Interface edits in a nanobody designed against a Bacillales XRE family transcriptional regulator

The target was an XRE family transcriptional regulator from Bacillales.

Target sequence: MARTVVSRVGEILKRRGMTQLQLAEKTELRPSTISEIVRDSRTVINKEHLAKIADALEIDDISELIILEKE

Starting nanobody, numbered sequentially along the chain: EVQLVESGGGVVQPGRSLRLSCAASGFTISSAFMHWVRQAPGKGLEWIGYISRKGYTNYNPSLKSLVTISRDDSTNTLYLQMNSLRAEDTAIYYCAKGRPGRGGSIYPDDFEYWGKGTLVTVSS

Predicted complex (target, then binder):
């Protein structure tokens, strides 16, 4: 029914053969922060965290990190 | 037009090291994720590793202690250093350019350009 915002970070990590720990190291974020983003366990998204993840994954388009899904 | 040409293959004794080169033309090598892949006789493709646009490397866990990927932006060339070679490392070695938007994928179906390969034979 409504659109939801969904993280694609987990999909990207799987496609790259990269672990959440490796991403945490590259971004200098806590492993728990990466885990929360991958699981979509929170409704609030920190823009600084997304920027660090984009930099570490070398992504230029935010739609690669988060998307809208229709229900 | 994009071309990738591997070189440096040949016959090498077990326990020795070998450095393969991949000359890129038609694009700037640092603008893409660049990959090495190999195919042993009668086997499927095995992803070896990549180097990202910024120069970060990621390796197949089973090979990470034996290989090093680097590149030289001034010569537009990708390298694969292989150490302590064994008979099971006999394969055709390919370099490949990652697809835009999926450049960091480790799955060969996501690569857009491939070299023709260079044969490495590890034999006494």
């Amino acid at each position: 029914m409504a659109r939801t915002v969904v993280s694609r970070v987990g999909e990207i990590l799987k496609r790259r053969g990269m672990t959440q720990l490796q991403l945490a190291e590259k971004t200098e974020l806590r492993p728990s922060t990466i885990s929360e983003i991958v699981r979509d366990s929170r409704t609030v998204i920190n823009k600084e965290h997304l920027a660090k993840i984009a930099d570490a994954l070398e992504i230029d388009d935010i739609s690669e990190l988060i998307i809208l899904e229709k229900e | 037009e994009v071309q990738l040409v591997e070189s440096g293959g040949g016959v090498v004794q077990p326990g020795r090291s070998l450095r393969l080169s991949c000359a890129a033309s038609g694009f700037t090598i640092s603008s893409a994720f660049m990959h090495w892949v190999r195919q042993a006789p009668g086997k499927g493709l095995e992803w070896i590793g990549y180097i990202s646009r910024k120069g970060y490397t990621n390796y197949n866990p089973s090979l990470k202690s034996l290989v090093t990927i680097s590149r030289d932006d001034s010569t537009n060339t990708l390298y694969l250093q292989m150490n302590s070679l064994r008979a099971e490392d006999t394969a055709i070695y390919y370099c490949a350019k990652g697809r835009p938007g999926r450049g960091g994928s480790i799955y060969p179906d996501d690569f857009e350009y491939w070299g023709k390969g260079t044969l490495v034979t590890v034999s006494s």

All structures and effects on binding are presumably reasonable estimates from a structure prediction model, and none was measured.

Changing Gly101 to Lys in the nanobody's CDR3 improved the modelled interface. Glycine had only grazed target Glu64, whereas lysine lay against Asp61 and Glu64 and formed a salt bridge with Asp61. The neighbouring binder Arg102 also gained contact with target Arg15 and a backbone hydrogen bond to Glu64. A long, positive side chain appeared to suit this acidic patch, and the variant became the template.

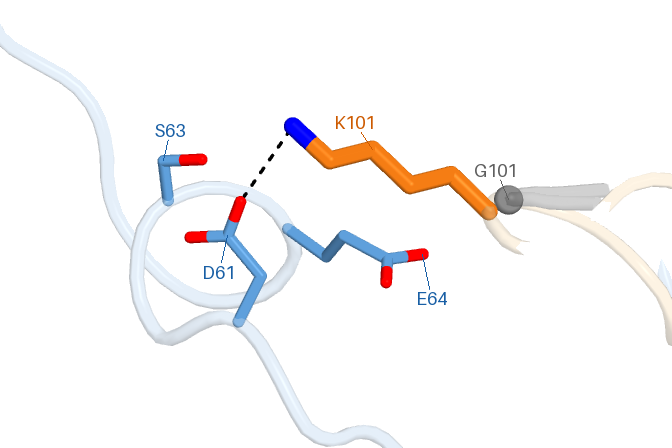
Gly101 to Lys, with the old residue in gray, the new one in orange and target Asp61, Ser63 and Glu64 in blue. Throughout, dashed lines are the polar contacts of just the one model drawn; the text goes by what most predictions agree on, which may be fewer bonds.

Lys54 to Tyr, in CDR2, ranked far worse than the template. Lysine had hydrogen-bonded to the backbone of target Asp55 and rested against Glu58, to which its own backbone also bonded. The variant could not be placed reliably, perhaps because a rigid, neutral ring cannot stand in for a flexible, positive chain.

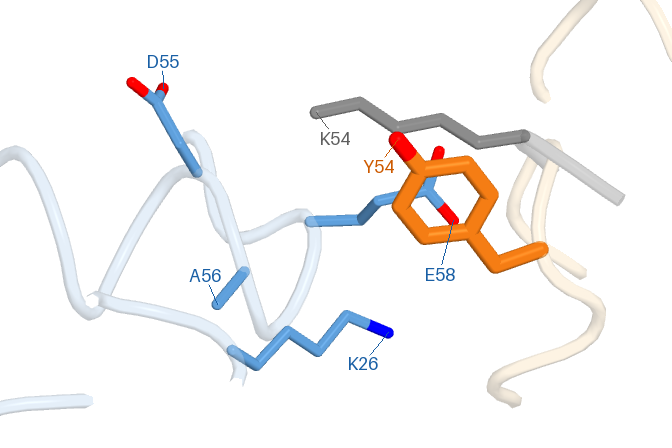
Lys54 to Tyr, with target Lys26, Asp55, Ala56 and Glu58.

Predicted binding was greatly reduced by Gly104 to Glu in CDR3. Glycine had made marginal contact with target Arg15 and Arg16. Although an acid might complement these arginines, no dependable complex emerged, suggesting that the loop needed glycine's small size or backbone freedom.

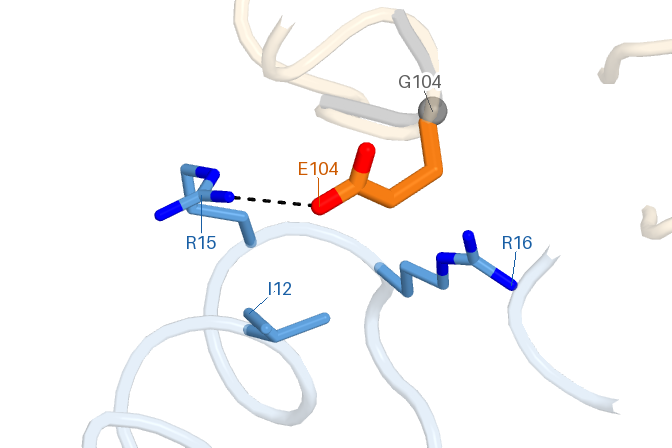
Gly104 to Glu, with target Ile12, Arg15 and Arg16.

The CDR2 edit Ser52 to Ala was predicted to be severely damaging. Serine had hydrogen-bonded to target Glu58, and with alanine the nanobody's placement became uncertain. Since alanine lacks only the hydroxyl, that bond was probably important.

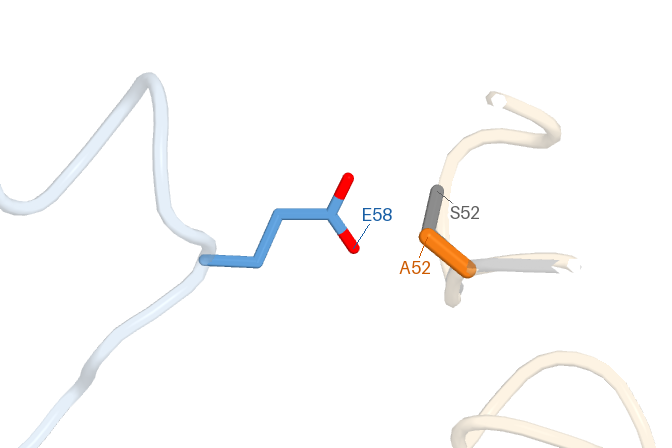
Ser52 to Ala, overlaid on the template's pose, with target Glu58.

Ser52 to His also ranked far worse, and gave no credible binding arrangement. Histidine can form hydrogen bonds, but its ring probably could not reproduce the geometry of serine's short link to target Glu58.

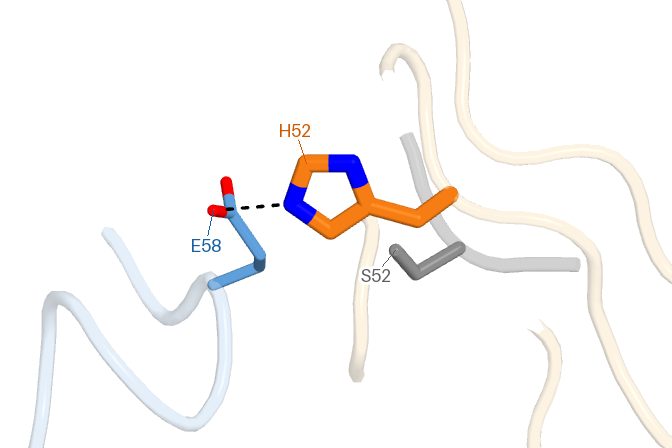
Ser52 to His, with target Glu58.

With Lys54 to Arg, predicted binding was essentially unchanged. Arginine preserved lysine's contacts with target Asp55 and Glu58, consistent with either long, positive residue fitting here. An added salt bridge to Asp55 brought no evident benefit, and the template kept lysine.

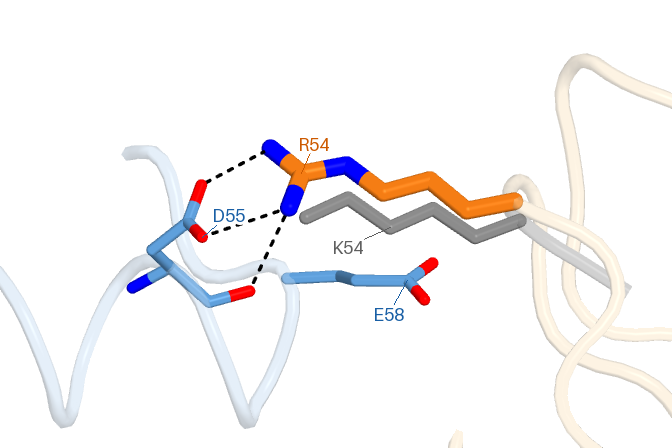
Lys54 to Arg, with target Asp55 and Glu58.

The modelled interface deteriorated sharply on changing Tyr107 to Gly in CDR3. Tyrosine had lain against target Arg15, and without it no reliable pose was found. Aromatic rings offer arginine a broad, favorable surface, which glycine cannot supply.

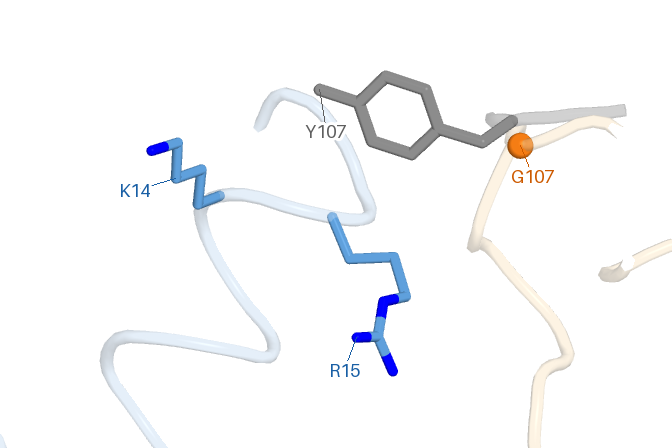
Tyr107 to Gly, overlaid on the template's pose, with target Lys14 and Arg15.

Tyr107 to Asp was likewise predicted to be highly damaging, leaving the complex poorly defined. A negative charge apparently could not replace the ring's contact with target Arg15.

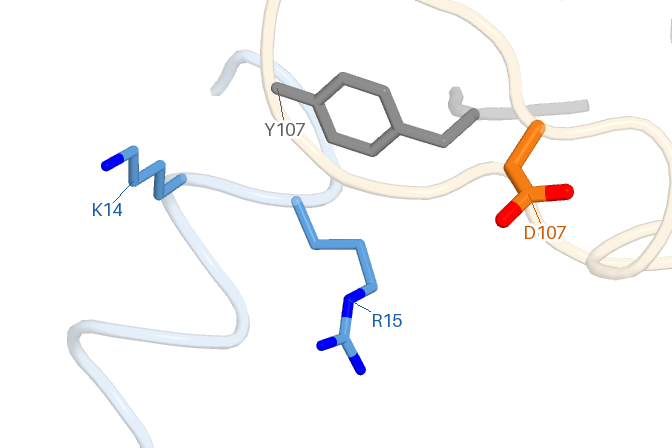
Tyr107 to Asp, overlaid on the template's pose, with target Lys14 and Arg15.

Arg102 to Glu, a charge reversal in CDR3, was predicted to be advantageous. Arginine had pressed against the similarly charged target Arg15, whereas glutamate formed a salt bridge with target Arg8. There were costs: the backbone hydrogen bond to target Glu64 disappeared, the new acid lay near that residue's negative charge, and binder Lys101 fitted less closely against target Asp61. Exchanging repulsion for attraction among the target's arginines presumably outweighed these. The edit joined Lys101 in the template.

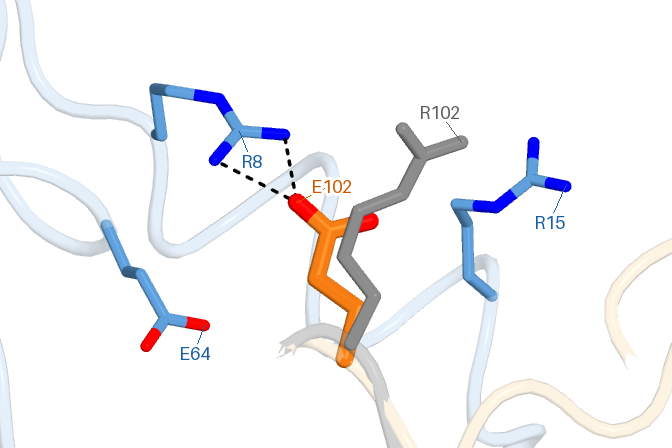
Arg102 to Glu, with target Arg8, Arg15 and Glu64.

Against this template, Ser105 to Trp in CDR3 ranked far worse. Serine had only brushed target Arg15 and Arg16, yet the variant had no trustworthy placement. The bulky ring may have disturbed the loop's shape.

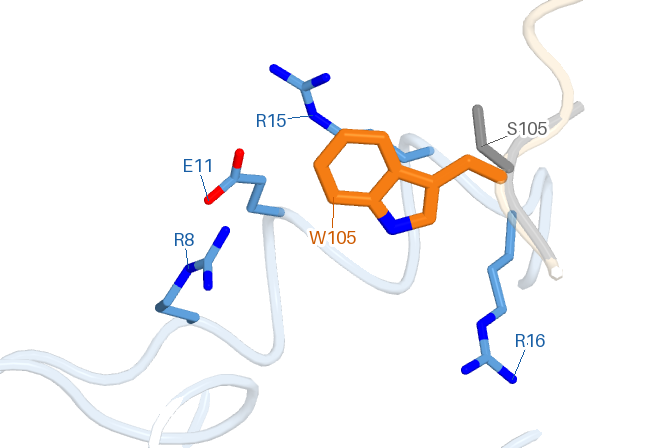
Ser105 to Trp, with target Arg8, Glu11, Arg15 and Arg16.

Arg53 to Gly, in CDR2, reduced predicted binding. Arginine had leaned on target Glu58, hydrogen-bonded to its backbone and formed a salt bridge with Asp60. Glycine retained only the bond from its own backbone to Glu58. Binder Lys101 regained close contact with target Asp61, but this apparently did not offset the missing side chain.

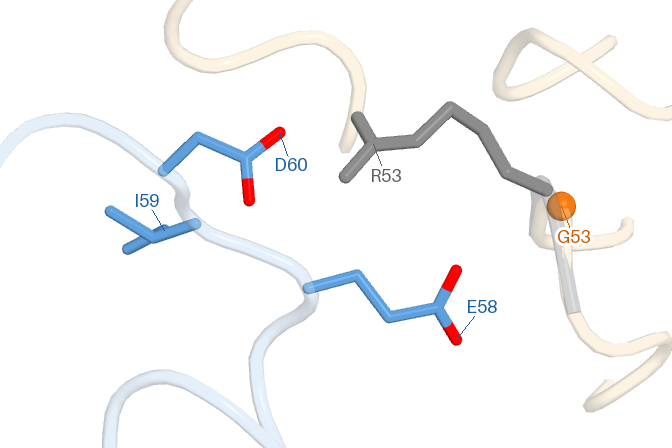
Arg53 to Gly, with target Glu58, Ile59 and Asp60.

In CDR1, Phe33 to Tyr caused a large deterioration of the modelled interface. Phenylalanine had rested against target Arg16 and Glu58, while the variant could not be positioned with confidence. There may have been no room for the added hydroxyl.

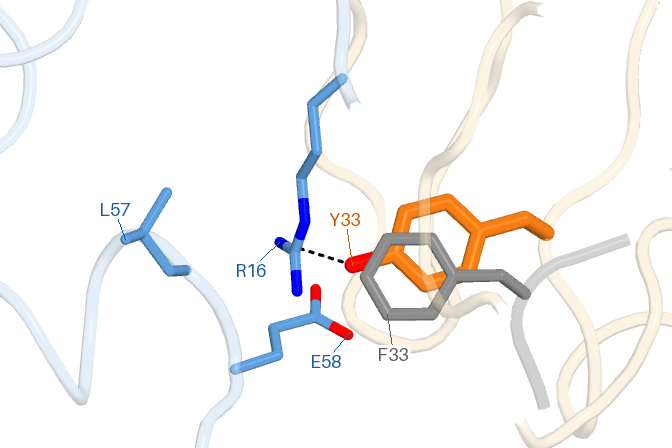
Phe33 to Tyr, with target Arg16, Leu57 and Glu58.

Ser105 to Asp greatly reduced predicted binding and yielded no convincing complex. Serine's faint contacts with target Arg15 and Arg16 did not explain this. Because a small acid and a large aromatic both fared badly, serine may have supported the loop's conformation.

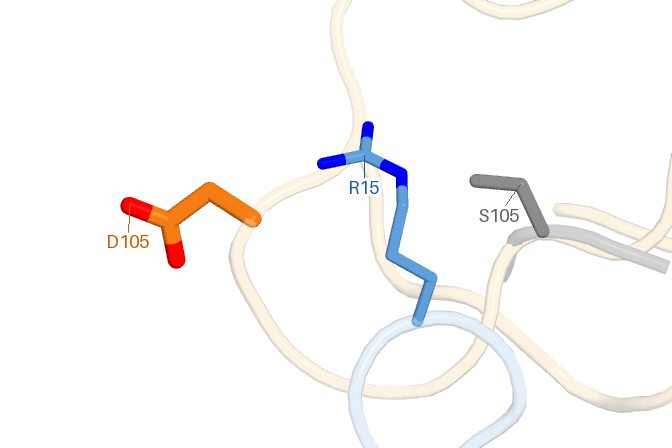
Ser105 to Asp, overlaid on the template's pose, with target Arg15.

The variant carrying Ile106 to Glu in CDR3 ranked far worse. The backbone-to-backbone hydrogen bond with target Arg15 survived, but isoleucine's packing against Arg16 gave way to a hydrogen bond with the backbone of Gly17. Binder Tyr50 and Lys101 gained contact with target Arg16 and Asp61, respectively. The hydrophobic side chain against Arg16 seemed to be worth more than all these gains.

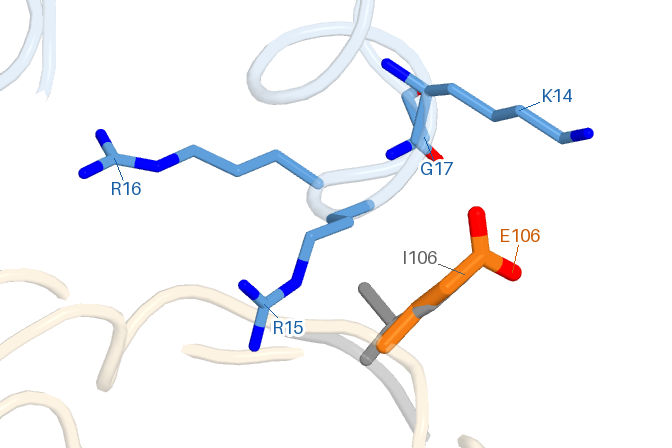
Ile106 to Glu, with target Lys14, Arg15, Arg16 and Gly17.

Gly104 to Asn was predicted to be damaging. Asparagine settled against target Arg16, which glycine had scarcely reached, and binder Ser105 and Ile106 gained contact with target Arg15 and Gly17, respectively. These additions did not account for the decline. As with glutamate here, a side chain may have strained the loop.

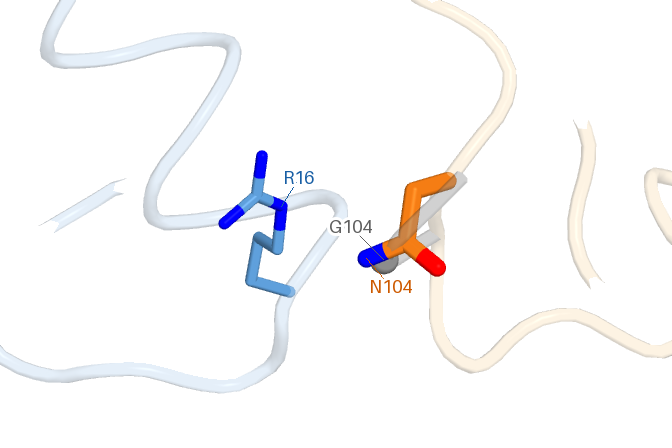
Gly104 to Asn, with target Arg16.

Predicted binding was improved by Tyr50 to Trp in CDR2. Tyrosine had only skimmed target Arg16 and Met18, whereas tryptophan hydrogen-bonded to the Arg16 backbone and lay against Met18. Binder Asn58 gained a hydrogen bond to target Gln22 and binder Ile106 met target Gly17, although binder Phe33 lost its contact with target Arg16. The larger indole probably filled the gap while offering both a donor and a nonpolar face. The edit was carried into the template.

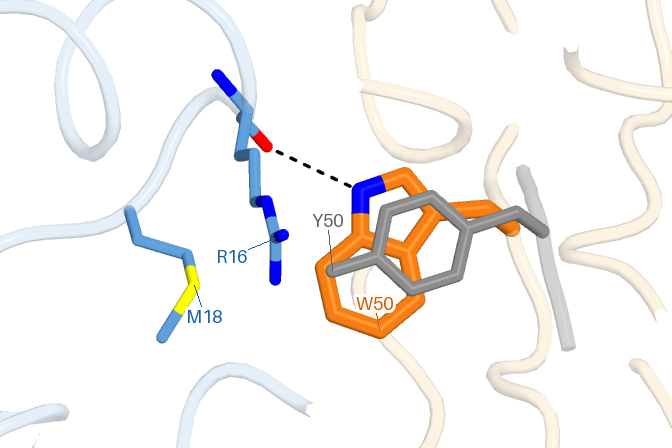
Tyr50 to Trp, with target Arg16 and Met18.

Lys54 to Glu ranked far worse than that template, and no reliable arrangement replaced lysine's contacts with target Asp55 and Glu58. Repulsion from these acids was a likely cause. Together with the tyrosine and arginine variants, this pointed to a need for positive charge here.

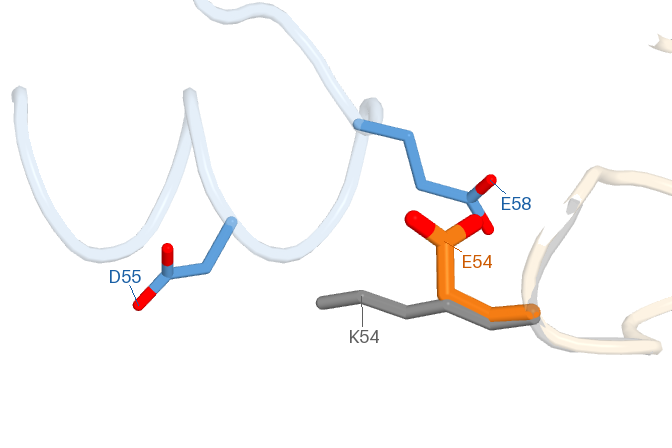
Lys54 to Glu, overlaid on the template's pose, with target Asp55 and Glu58.

The best design combined Gly101 to Lys, Arg102 to Glu and Tyr50 to Trp. It ranked far better than the starting nanobody, and its interface was predicted with moderate confidence. In this model, binder Glu102 paired with target Arg15 instead of Arg8 and remained near Glu64.

Final sequence: EVQLVESGGGVVQPGRSLRLSCAASGFTISSAFMHWVRQAPGKGLEWIGWISRKGYTNYNPSLKSLVTISRDDSTNTLYLQMNSLRAEDTAIYYCAKGRPKEGGSIYPDDFEYWGKGTLVTVSS

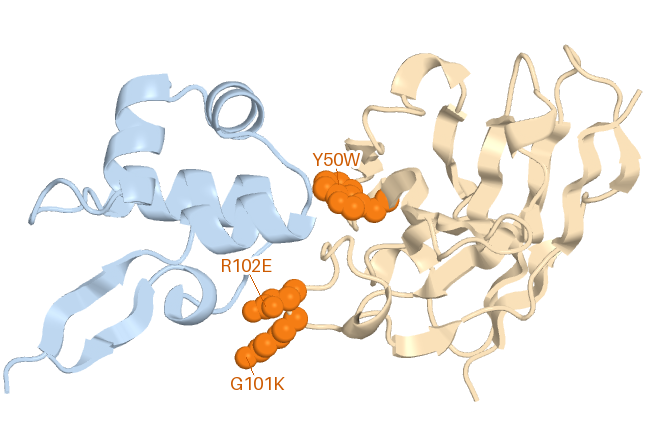
The final complex, with the target in pale blue, the nanobody in pale orange and its Trp50, Lys101 and Glu102 side chains as orange spheres.

Overall, the predictions favored a binder that complemented both the acidic and the basic parts of the site. Target Asp55, Glu58 and Asp61 were best met by a small hydroxyl at binder position 52 and long, positive side chains at 53, 54 and 101. Around target Arg15 to Met18, the preferred binder residues were tryptophan at 50, an acid at 102, hydrophobic isoleucine at 106 and aromatic tyrosine at 107. Binder Tyr56, Asn58 and Asp110 also contributed contacts but were never varied.

The predictions argued against removing the side chain at binder position 53 or 107, losing the charge at 54, or replacing Phe33, Ser52, Gly104 or Ser105. Charge matching alone was a poor guide: near the target's arginines, an acid improved predicted binding at binder position 102 but greatly reduced it at 104, 105, 106 and 107.